Q: What is the target?

A: It is an Mth938-like domain-containing protein from Legionellaceae, possibly just one domain of it. The binder is an antibody Fv.

Q: The target sequence is: MEIQLESTEPHTIRSYSDQSVLVSDKTLYHSCIISRQSIQTTWPIHTIEELTVDHLAALLQDKPDVIILGHTGKPTLLPHIASELSKQKIGIECMPLGAACRTFNVLLSEHRAVVLGIILAG

The starting heavy and light chains are: VH: EVQLVESGGGLVQPGGSLRLSCAASGFTFDIYEIHWVRQAPGKGLEWVASIFPYQNLTSYADSVKGRFTISADTSKNTAYLQMNSLRAEDTAVYYCARVEFSLSSLYSLIATNFYWGQGTLVTVSS VL: DIQMTQSPSSLSASVGDRVTITCRASQSIINDLAWYQQKPGKAPKLLIYSASTLQSGVPSRFSGSRSGTDFTLTISSLQPEDFATYYCQQYYNTPWTFGQGTKVEIK

In silico complex, binder last:
């Protein structure tokens, strides 16, 4: 893995809080999905426990190899969802929001097919 | 052995500005974050802000958003905290902390080392 | 925010005593908990990270343990240099949050 000192990717996450994320010079205050190709600003989920098939479909739209879910709640495992995505050779991992942003930015800078789902309570 | 030295503290009037520096030395190669944590006189510890320098990724406490800006110059191994619109409640000893990570599964980062500086005092009073 | 509830707020002990300090997190933080020692006018000194991993250079009389969201710092035989204030800290999520501290005083 090569660590870049500065990313030129326009969808690099620049800042986060438990209420917001800054990407592409916009502060987003609601749950969203970010990939190299798109920023989906309407993703109607407020906790990781609410994740449904429709929420997953939105995450899969840009055909990722890796899905990173960042949230502010307690540690959560998605064993059934992870098993289903593994059959399609897609990894999924849940993390605290800061870890998710860091991990997404690294994978994005390595030109991986990564999608970040950010789950905010508000 | 990593050593962190904060500087830039001092006496400033309300509404004023001050820039703190956190210079690191003695490190080996690592993936890291820099955090600022403050301690008001006789009080506990309060997290202020963080930066992941390689991606310029920042996060701020609600109490300082819009007034404080964290930044880093990786070529100088130094992080900064620009503090604007200072208030009396910002009076504290400001510590920098360096968290080093190693890589785990799916490129997850796990904290493996923590280093703290000695602190620098910021006093905001008329 | 993840609340860290630390107890007791102070205790008195003699050299040689076994001392325990507890910290409870308001949610699971797995093992992302650190313990610090702080003496007046000094920076916090890391004792333990990852709930139970002893920092290099810290005496083996210090130990940490976890049971669910309850964390314990133990000093097996208190020494004169151990009179200080102790803090727990979660680093699972930002903002980092700290316990309010436990002052360990000479009896």
């Amino acid at each position: 893995m090569e660590i870049q000192l500065e990313s030129t990717e326009p969808h690099t996450i620049r800042s986060y809080s438990d209420q917001s994320v800054l990407v592409s010079d916009k502060t987003l205050y609601h749950s969203c999905i970010i990939s190299r190709q798109s920023i989906q600003t309407t993703w109607p989920i407020h906790t990781i426990e609410e994740l449904t098939v429709d929420h997953l479909a939105a995450l899969l739209q840009d055909k990722p190899d890796v899905i990173i879910l960042g949230h502010t709640g307690k540690p959560t495992l998605l064993p059934h969802i992870a098993s289903e995505l593994s059959k399609q050779k897609i990894g999924i991992e849940c993390m605290p929001l800061g870890a998710a942003c860091r991990t997404f930015n690294v994978l994005l800078s390595e030109h991986r097919a990564v999608v970040l789902g950010i789950i905010l309570a508000g | 052995e990593v050593q962190l030295v904060e500087s830039g503290g001092g006496l400033v009037q309300p509404g004023g500005s001050l820039r703190l520096s956190c210079a690191a030395s003695g490190f080996t190669f690592d993936i890291y974050e820099i955090h600022w944590v403050r301690q008001a006189p006789g009080k506990g510890l309060e997290w202020v802000a963080s930066i992941f320098p390689y991606q310029n990724l920042t996060s701020y406490a609600d109490s300082v958003k819009g007034r404080f800006t964290i930044s880093a110059d990786t070529s100088k191994n130094t992080a900064y905290l620009q503090m604007n619109s200072l208030r009396a409640e910002d009076t504290a000893v400001y510590y920098c902390a360096r968290v080093e990570f190693s890589l785990s599964s799916l490129y997850s980062l796990i904290a493996t080392n923590f280093y703290w500086g000695q602190g620098t005092l910021v006093t905001v009073s008329s | 925010d993840i609340q860290m509830t630390q107890s007791p707020s102070s205790l008195s002990a003699s050299v040689g005593d076994r001392v325990t300090i507890t910290c409870r997190a308001s949610q699971s933080i797995i093992n992302d908990l650190a313990w610090y020692q702080q003496k007046p006018g000094k920076a916090p000194k890391l004792l333990i990270y990852s709930a139970s991993t002893l920092q290099s250079g810290v005496p083996s009389r210090f130990s940490g343990s976890r049971s669910g969201t309850d964390f314990t710092l133990t000093i097996s035989s208190l020494q004169p240099e151990d009179f200080a204030t102790y803090y727990c800290q979660q680093y699972y999520n930002t903002p980092w949050t700290f316990g309010q501290g436990t002052k360990v005083e000479i009896k």

Where does the antibody sit?

A: With each chain numbered sequentially, the heavy chain lies along target strand residues R14 to S17 and the helix carrying R102 and N105, and reaches toward target E93. The light chain covers target K74, P75 and P96. All structures here are computed, and every change in binding comes from a prediction model's assessment of the interface, not from measurement.

Q: Each step modifies the running best and is compared with it. What does heavy-chain F52D + light-chain T94I do?

A: The pair is predicted to weaken binding greatly, and the model cannot place the antibody reliably. F52, in CDR-H2, rests against target R102, while T94, in CDR-L3, only grazes target Y16. Aspartate could in principle pair with arginine, but gives up the ring's broad surface. Neither replacement can be blamed alone.

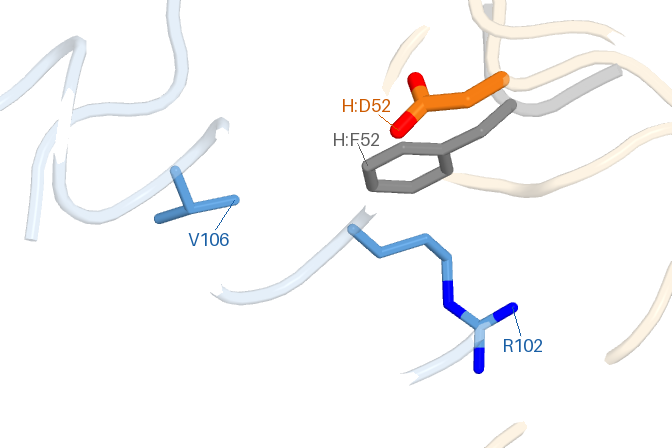
Heavy-chain F52D is overlaid on the earlier pose near target R102 and V106, with the old side chain gray, the new one orange and target residues blue. Each close-up shows one of several predicted models, with close polar atoms joined by dashes; a bond that most other predictions lack is treated as absent in the text.

Q: What about light-chain Y92F, in CDR-L3?

A: Predicted binding weakens sharply, with no dependable docking. Y92 lies against target P75 and P96, and aromatic rings generally suit proline. Phenylalanine removes only the hydroxyl, which has no evident hydrogen bond to the target, so the contacts do not explain the loss.

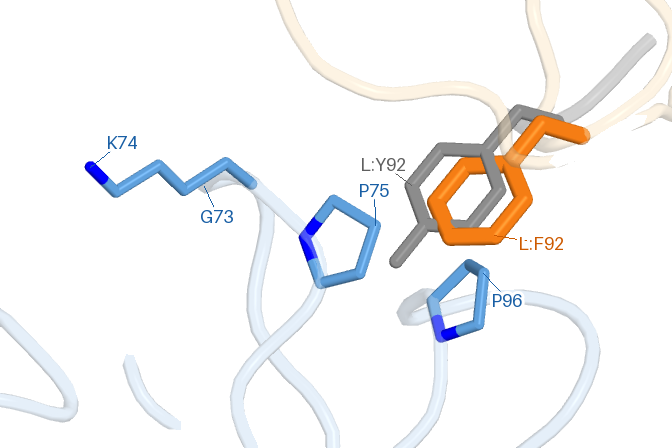
Light-chain Y92F is overlaid on the earlier pose beside target P75 and P96.

Q: And light-chain Y92L?

A: This is predicted to impair binding, though less than phenylalanine. Leucine still meets both prolines. Elsewhere, heavy-chain L106 leaves target E93 and heavy-chain Y107 loses its hydrogen bond to target R112, despite new heavy-chain contacts with target T103 and N105. Tyrosine seems to offer something beyond hydrophobic bulk, and it stays.

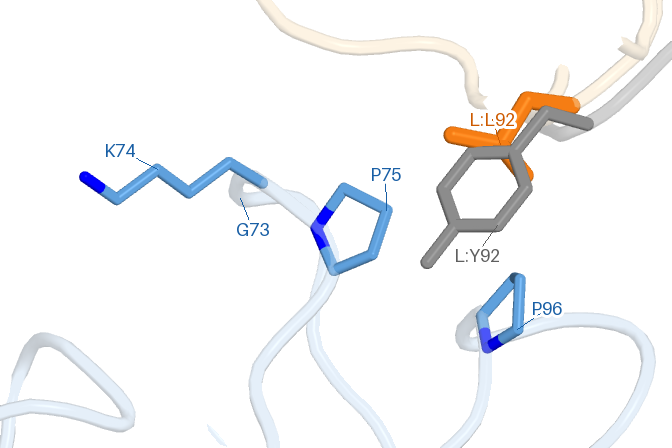
Light-chain Y92L is shown with target P75 and P96.

Q: How does heavy-chain F29L, in CDR-H1, fare?

A: It is predicted to weaken binding severely, leaving the pose uncertain. F29 has no consistent target contact, so the interface offers no direct explanation. This residue usually points into the antibody and supports the loop, which a smaller side chain may do less well.

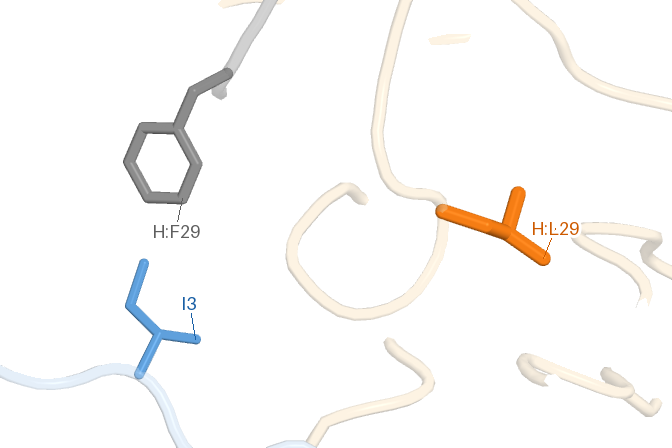
Heavy-chain F29L is overlaid on the earlier pose, with target I3 drawn.

Q: What happens with heavy-chain S108R, in CDR-H3?

A: The replacement is predicted to strengthen binding and joins the running best. Serine only brushes target E93 and M95, whereas arginine forms a salt bridge with E93 and a hydrogen bond to the backbone of target C94. A long, positive side chain plausibly suits this acidic spot.

Elsewhere, light-chain T94 gains a hydrogen bond to target Y16, and heavy-chain D62 is no longer close to the similarly charged target D18. Heavy-chain L106 loses contact with E93, and light-chain Q27 with target K74.

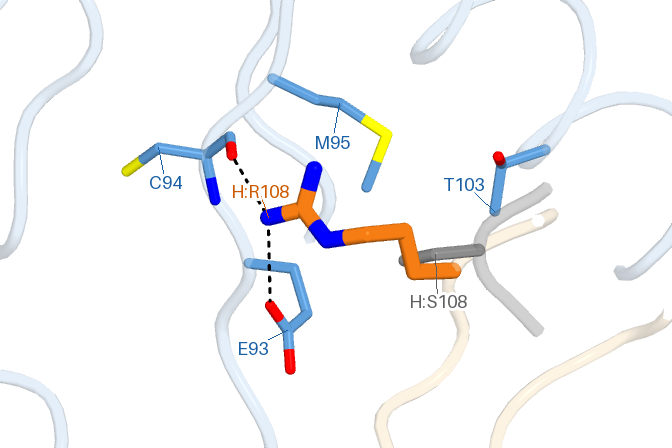
Heavy-chain S108R is shown with target E93, C94 and M95.

Q: What comes of heavy-chain Y54L + light-chain I30L?

A: Together they are predicted to improve binding, and both are carried forward. Y54, in CDR-H2, starts out against target I3 but by now has no stable contact, and leucine there just skims target E6. In CDR-L1, L30 meets target P75 as isoleucine does. These small differences do not account for the gain or show which replacement supplies it.

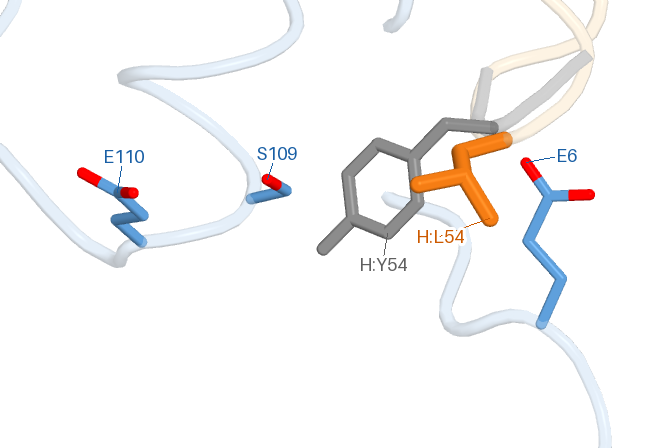
Heavy-chain Y54L is shown with target E6, S109 and E110.

Q: And heavy-chain F101L, in CDR-H3?

A: Weaker binding is predicted. Phenylalanine lies against target R102, which leucine hardly reaches, and heavy-chain Q55 also loses contact with target T12. A flat aromatic face probably suits the arginine better than a shorter, branched side chain does.

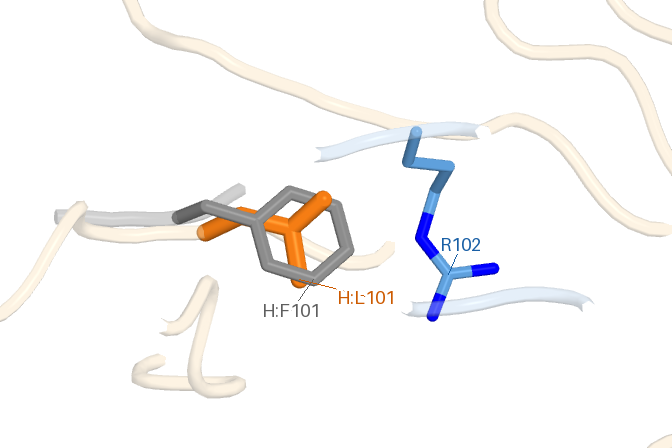
Heavy-chain F101L is shown beside target R102.

Q: What does heavy-chain Y107N do in the same loop?

A: It is predicted to impair binding. Both side chains touch target V66, and the only contact lost is between heavy-chain Q55 and target T12, so the explanation is incomplete. Small, polar asparagine may cover the hydrophobic patch around V66 less well than tyrosine.

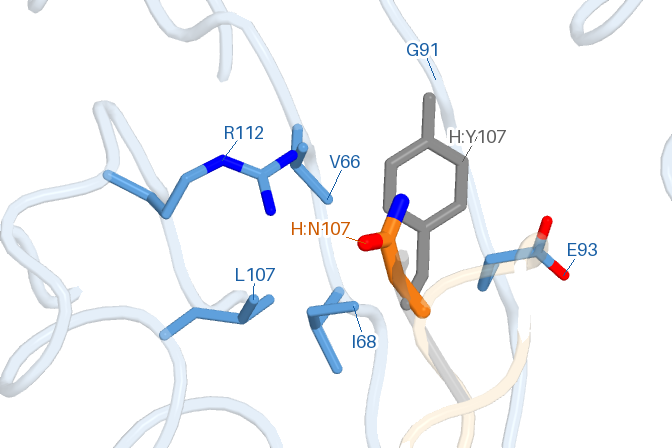
Heavy-chain Y107N is shown with target V66, I68, E93 and L107.

Q: What about heavy-chain Q55K, in CDR-H2?

A: The model predicts much weaker binding and finds no convincing arrangement. Q55 sits against target T12 and N105, with backbone hydrogen bonds to target E6 and R14. Lysine adds length and a positive charge near R14, either of which might be unwelcome.

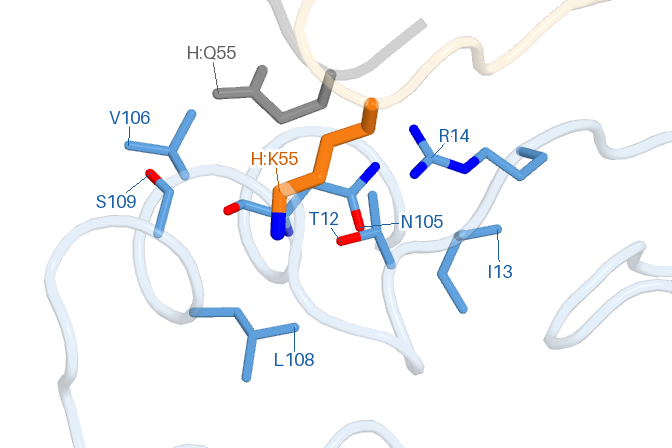
Heavy-chain Q55K is overlaid on the earlier pose near target T12, R14 and N105.

Q: How does light-chain N93S, in CDR-L3, turn out?

A: It is predicted to improve binding and enters the running best. Serine keeps asparagine's contact with target P96, while light-chain Q27 regains target K74. The smaller residue may let the light chain settle more comfortably, though the local contacts reveal little.

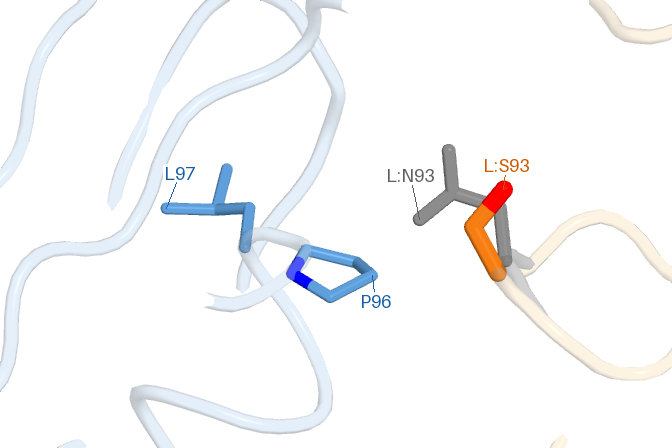
Light-chain N93S is shown beside target P96 and L97.

Q: And heavy-chain Q55S?

A: Stronger binding is predicted, so serine is kept. The position gives up its contact with target T12 and its backbone hydrogen bond to target R14, but stays against target N105 and now hydrogen-bonds to it. Taken with the lysine result, this suggests a preference for a short, neutral, polar side chain.

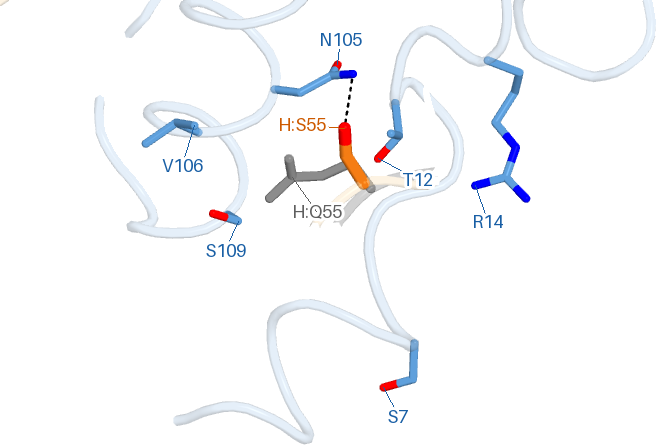
Heavy-chain Q55S is shown with target T12, R14 and N105.

Q: What follows from heavy-chain S50Y + light-chain S28P?

A: The combination is predicted to weaken binding. In CDR-H2, Y50 turns a glancing contact with target Y16 into a closer one with a hydrogen bond. In CDR-L1, P28 touches target K74 as well as P75.

However, heavy-chain T58 loses a hydrogen bond to the backbone of target R14, and heavy-chain Y107 shifts from target E93 to R112. The local gains may disturb the wider fit, but the two replacements cannot be separated.

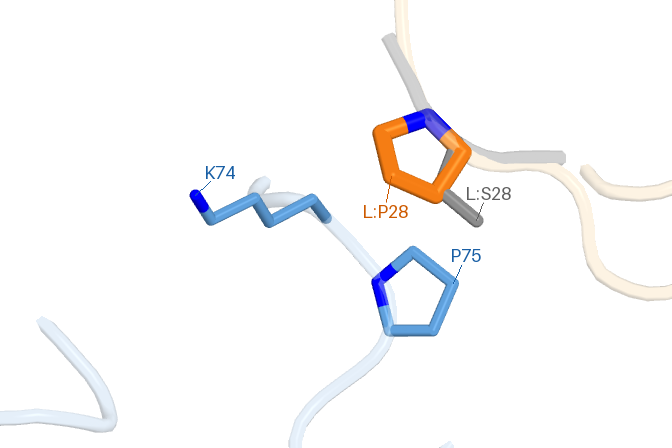
Light-chain S28P is shown with target K74 and P75.

Q: What about heavy-chain L57F + F101W?

A: Predicted binding falls steeply, and the antibody's placement becomes unreliable. L57, in CDR-H2, nestles between target residues I13 to Y16 and the helix at target C101 and R102, while F101 also meets R102. Larger rings could crowd this region, though either replacement might be responsible.

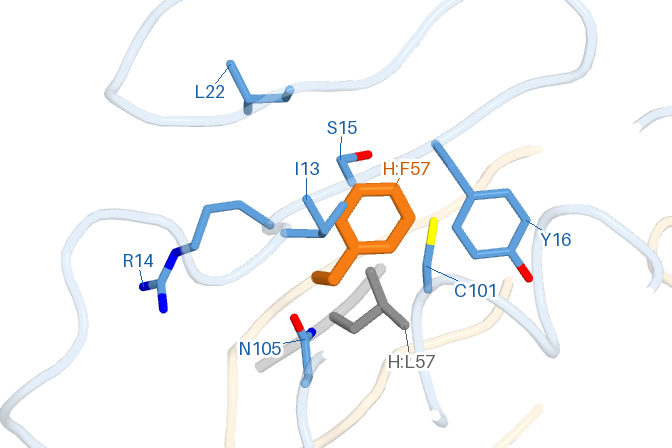
Heavy-chain L57F is overlaid on the earlier pose among target I13, Y16 and C101.

Q: And heavy-chain S59Y, in CDR-H2?

A: This is predicted to impair binding heavily, and no trustworthy complex emerges. Serine sits against target Y16 and hydrogen-bonds to its backbone. Tyrosine's hydroxyl lies much farther out, so it probably cannot preserve that bond, and its ring may lack room.

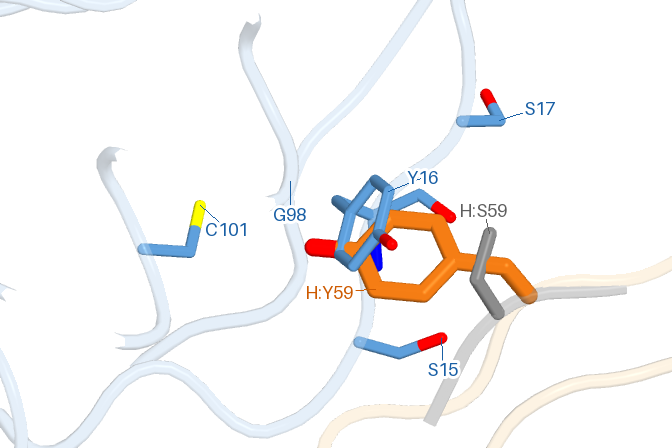
Heavy-chain S59Y is overlaid on the earlier pose near target S15, Y16 and S17.

Q: What does heavy-chain E33Y, in CDR-H1, do?

A: It is predicted to weaken binding greatly, with the docking left in doubt. E33 lies against target R102 and forms a salt bridge with it. Tyrosine is bulkier and neutral, so it likely deprives that arginine of an important charge partner.

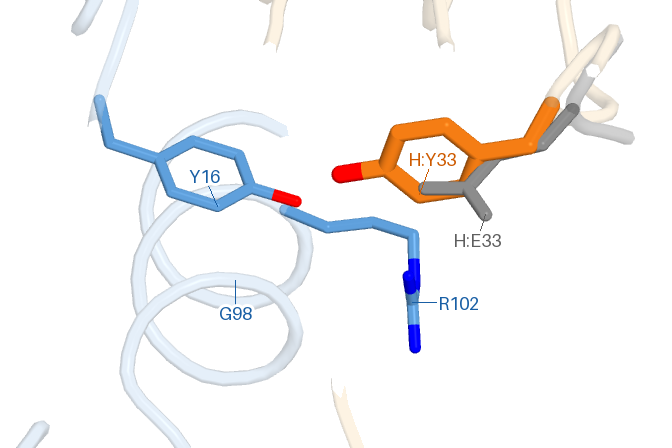
Heavy-chain E33Y is overlaid on the earlier pose near target Y16, G98 and R102.

Q: How about heavy-chain L57V?

A: Far weaker binding is predicted, without a reliable pose. Valine remains hydrophobic but is shorter and branches nearer the backbone. It probably cannot fill the space leucine occupies between the target's strand and helix.

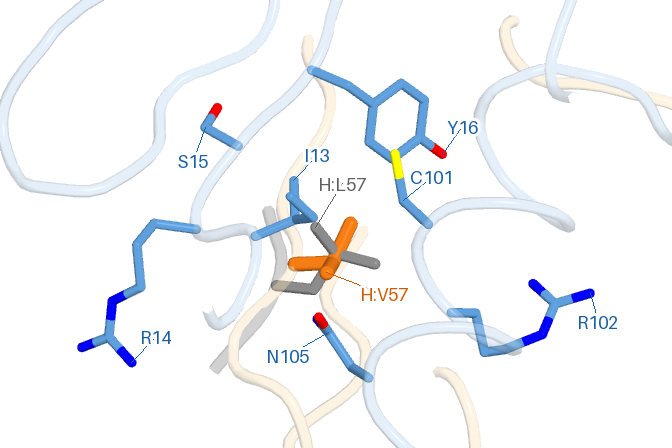
Heavy-chain L57V is overlaid on the earlier pose among target I13, Y16, C101 and R102.

Q: And heavy-chain R108K?

A: Predicted binding is essentially unchanged, and the running best keeps arginine. Lysine preserves the salt bridge with target E93 but lacks the hydrogen bond to target C94 and the contact with target M95. This suggests the charge pairing matters more than those extras.

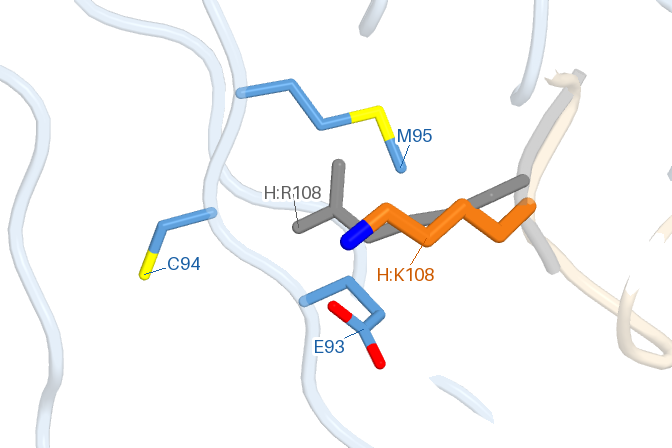
Heavy-chain R108K is shown with target E93, C94 and M95.

Q: Which design is best overall?

A: It carries heavy-chain Y54L + Q55S + S108R and light-chain I30L + N93S. Its interface is modelled confidently, and it is predicted to bind much more strongly than the start.

Its sequences are: VH: EVQLVESGGGLVQPGGSLRLSCAASGFTFDIYEIHWVRQAPGKGLEWVASIFPLSNLTSYADSVKGRFTISADTSKNTAYLQMNSLRAEDTAVYYCARVEFSLSSLYRLIATNFYWGQGTLVTVSS VL: DIQMTQSPSSLSASVGDRVTITCRASQSILNDLAWYQQKPGKAPKLLIYSASTLQSGVPSRFSGSRSGTDFTLTISSLQPEDFATYYCQQYYSTPWTFGQGTKVEIK

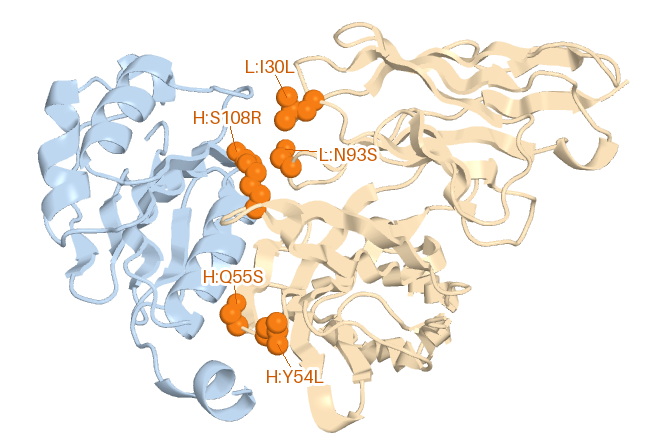
The whole final complex is shown with the target pale blue, the binder pale orange and side chains that differ from the start as orange spheres.

Q: What does this target want from a binder?

A: The predictions favor surrounding target R102 with an acidic side chain at heavy-chain 33 and aromatic rings at heavy-chain 101 and probably 52. Along the target's R14 to Y16 strand, they favor leucine at heavy-chain 57 and a small hydrogen-bonding residue at 59, with heavy-chain T58 pairing backbone to backbone.

Target E93 suits a long, positive side chain at heavy-chain 108, either arginine or lysine. Target N105 suits serine at heavy-chain 55, and the patch around target V66 suits tyrosine at heavy-chain 107. Against target P75 and P96, the preference is for light-chain tyrosine at 92 and serine at 93.

The predictions argue against lysine at heavy-chain 55, a bulky ring at 59, shortening L57 or giving up the E33 salt bridge. They also warn against assuming that conservative replacements are safe, whether at light-chain Y92 in the interface or at heavy-chain F29 behind it.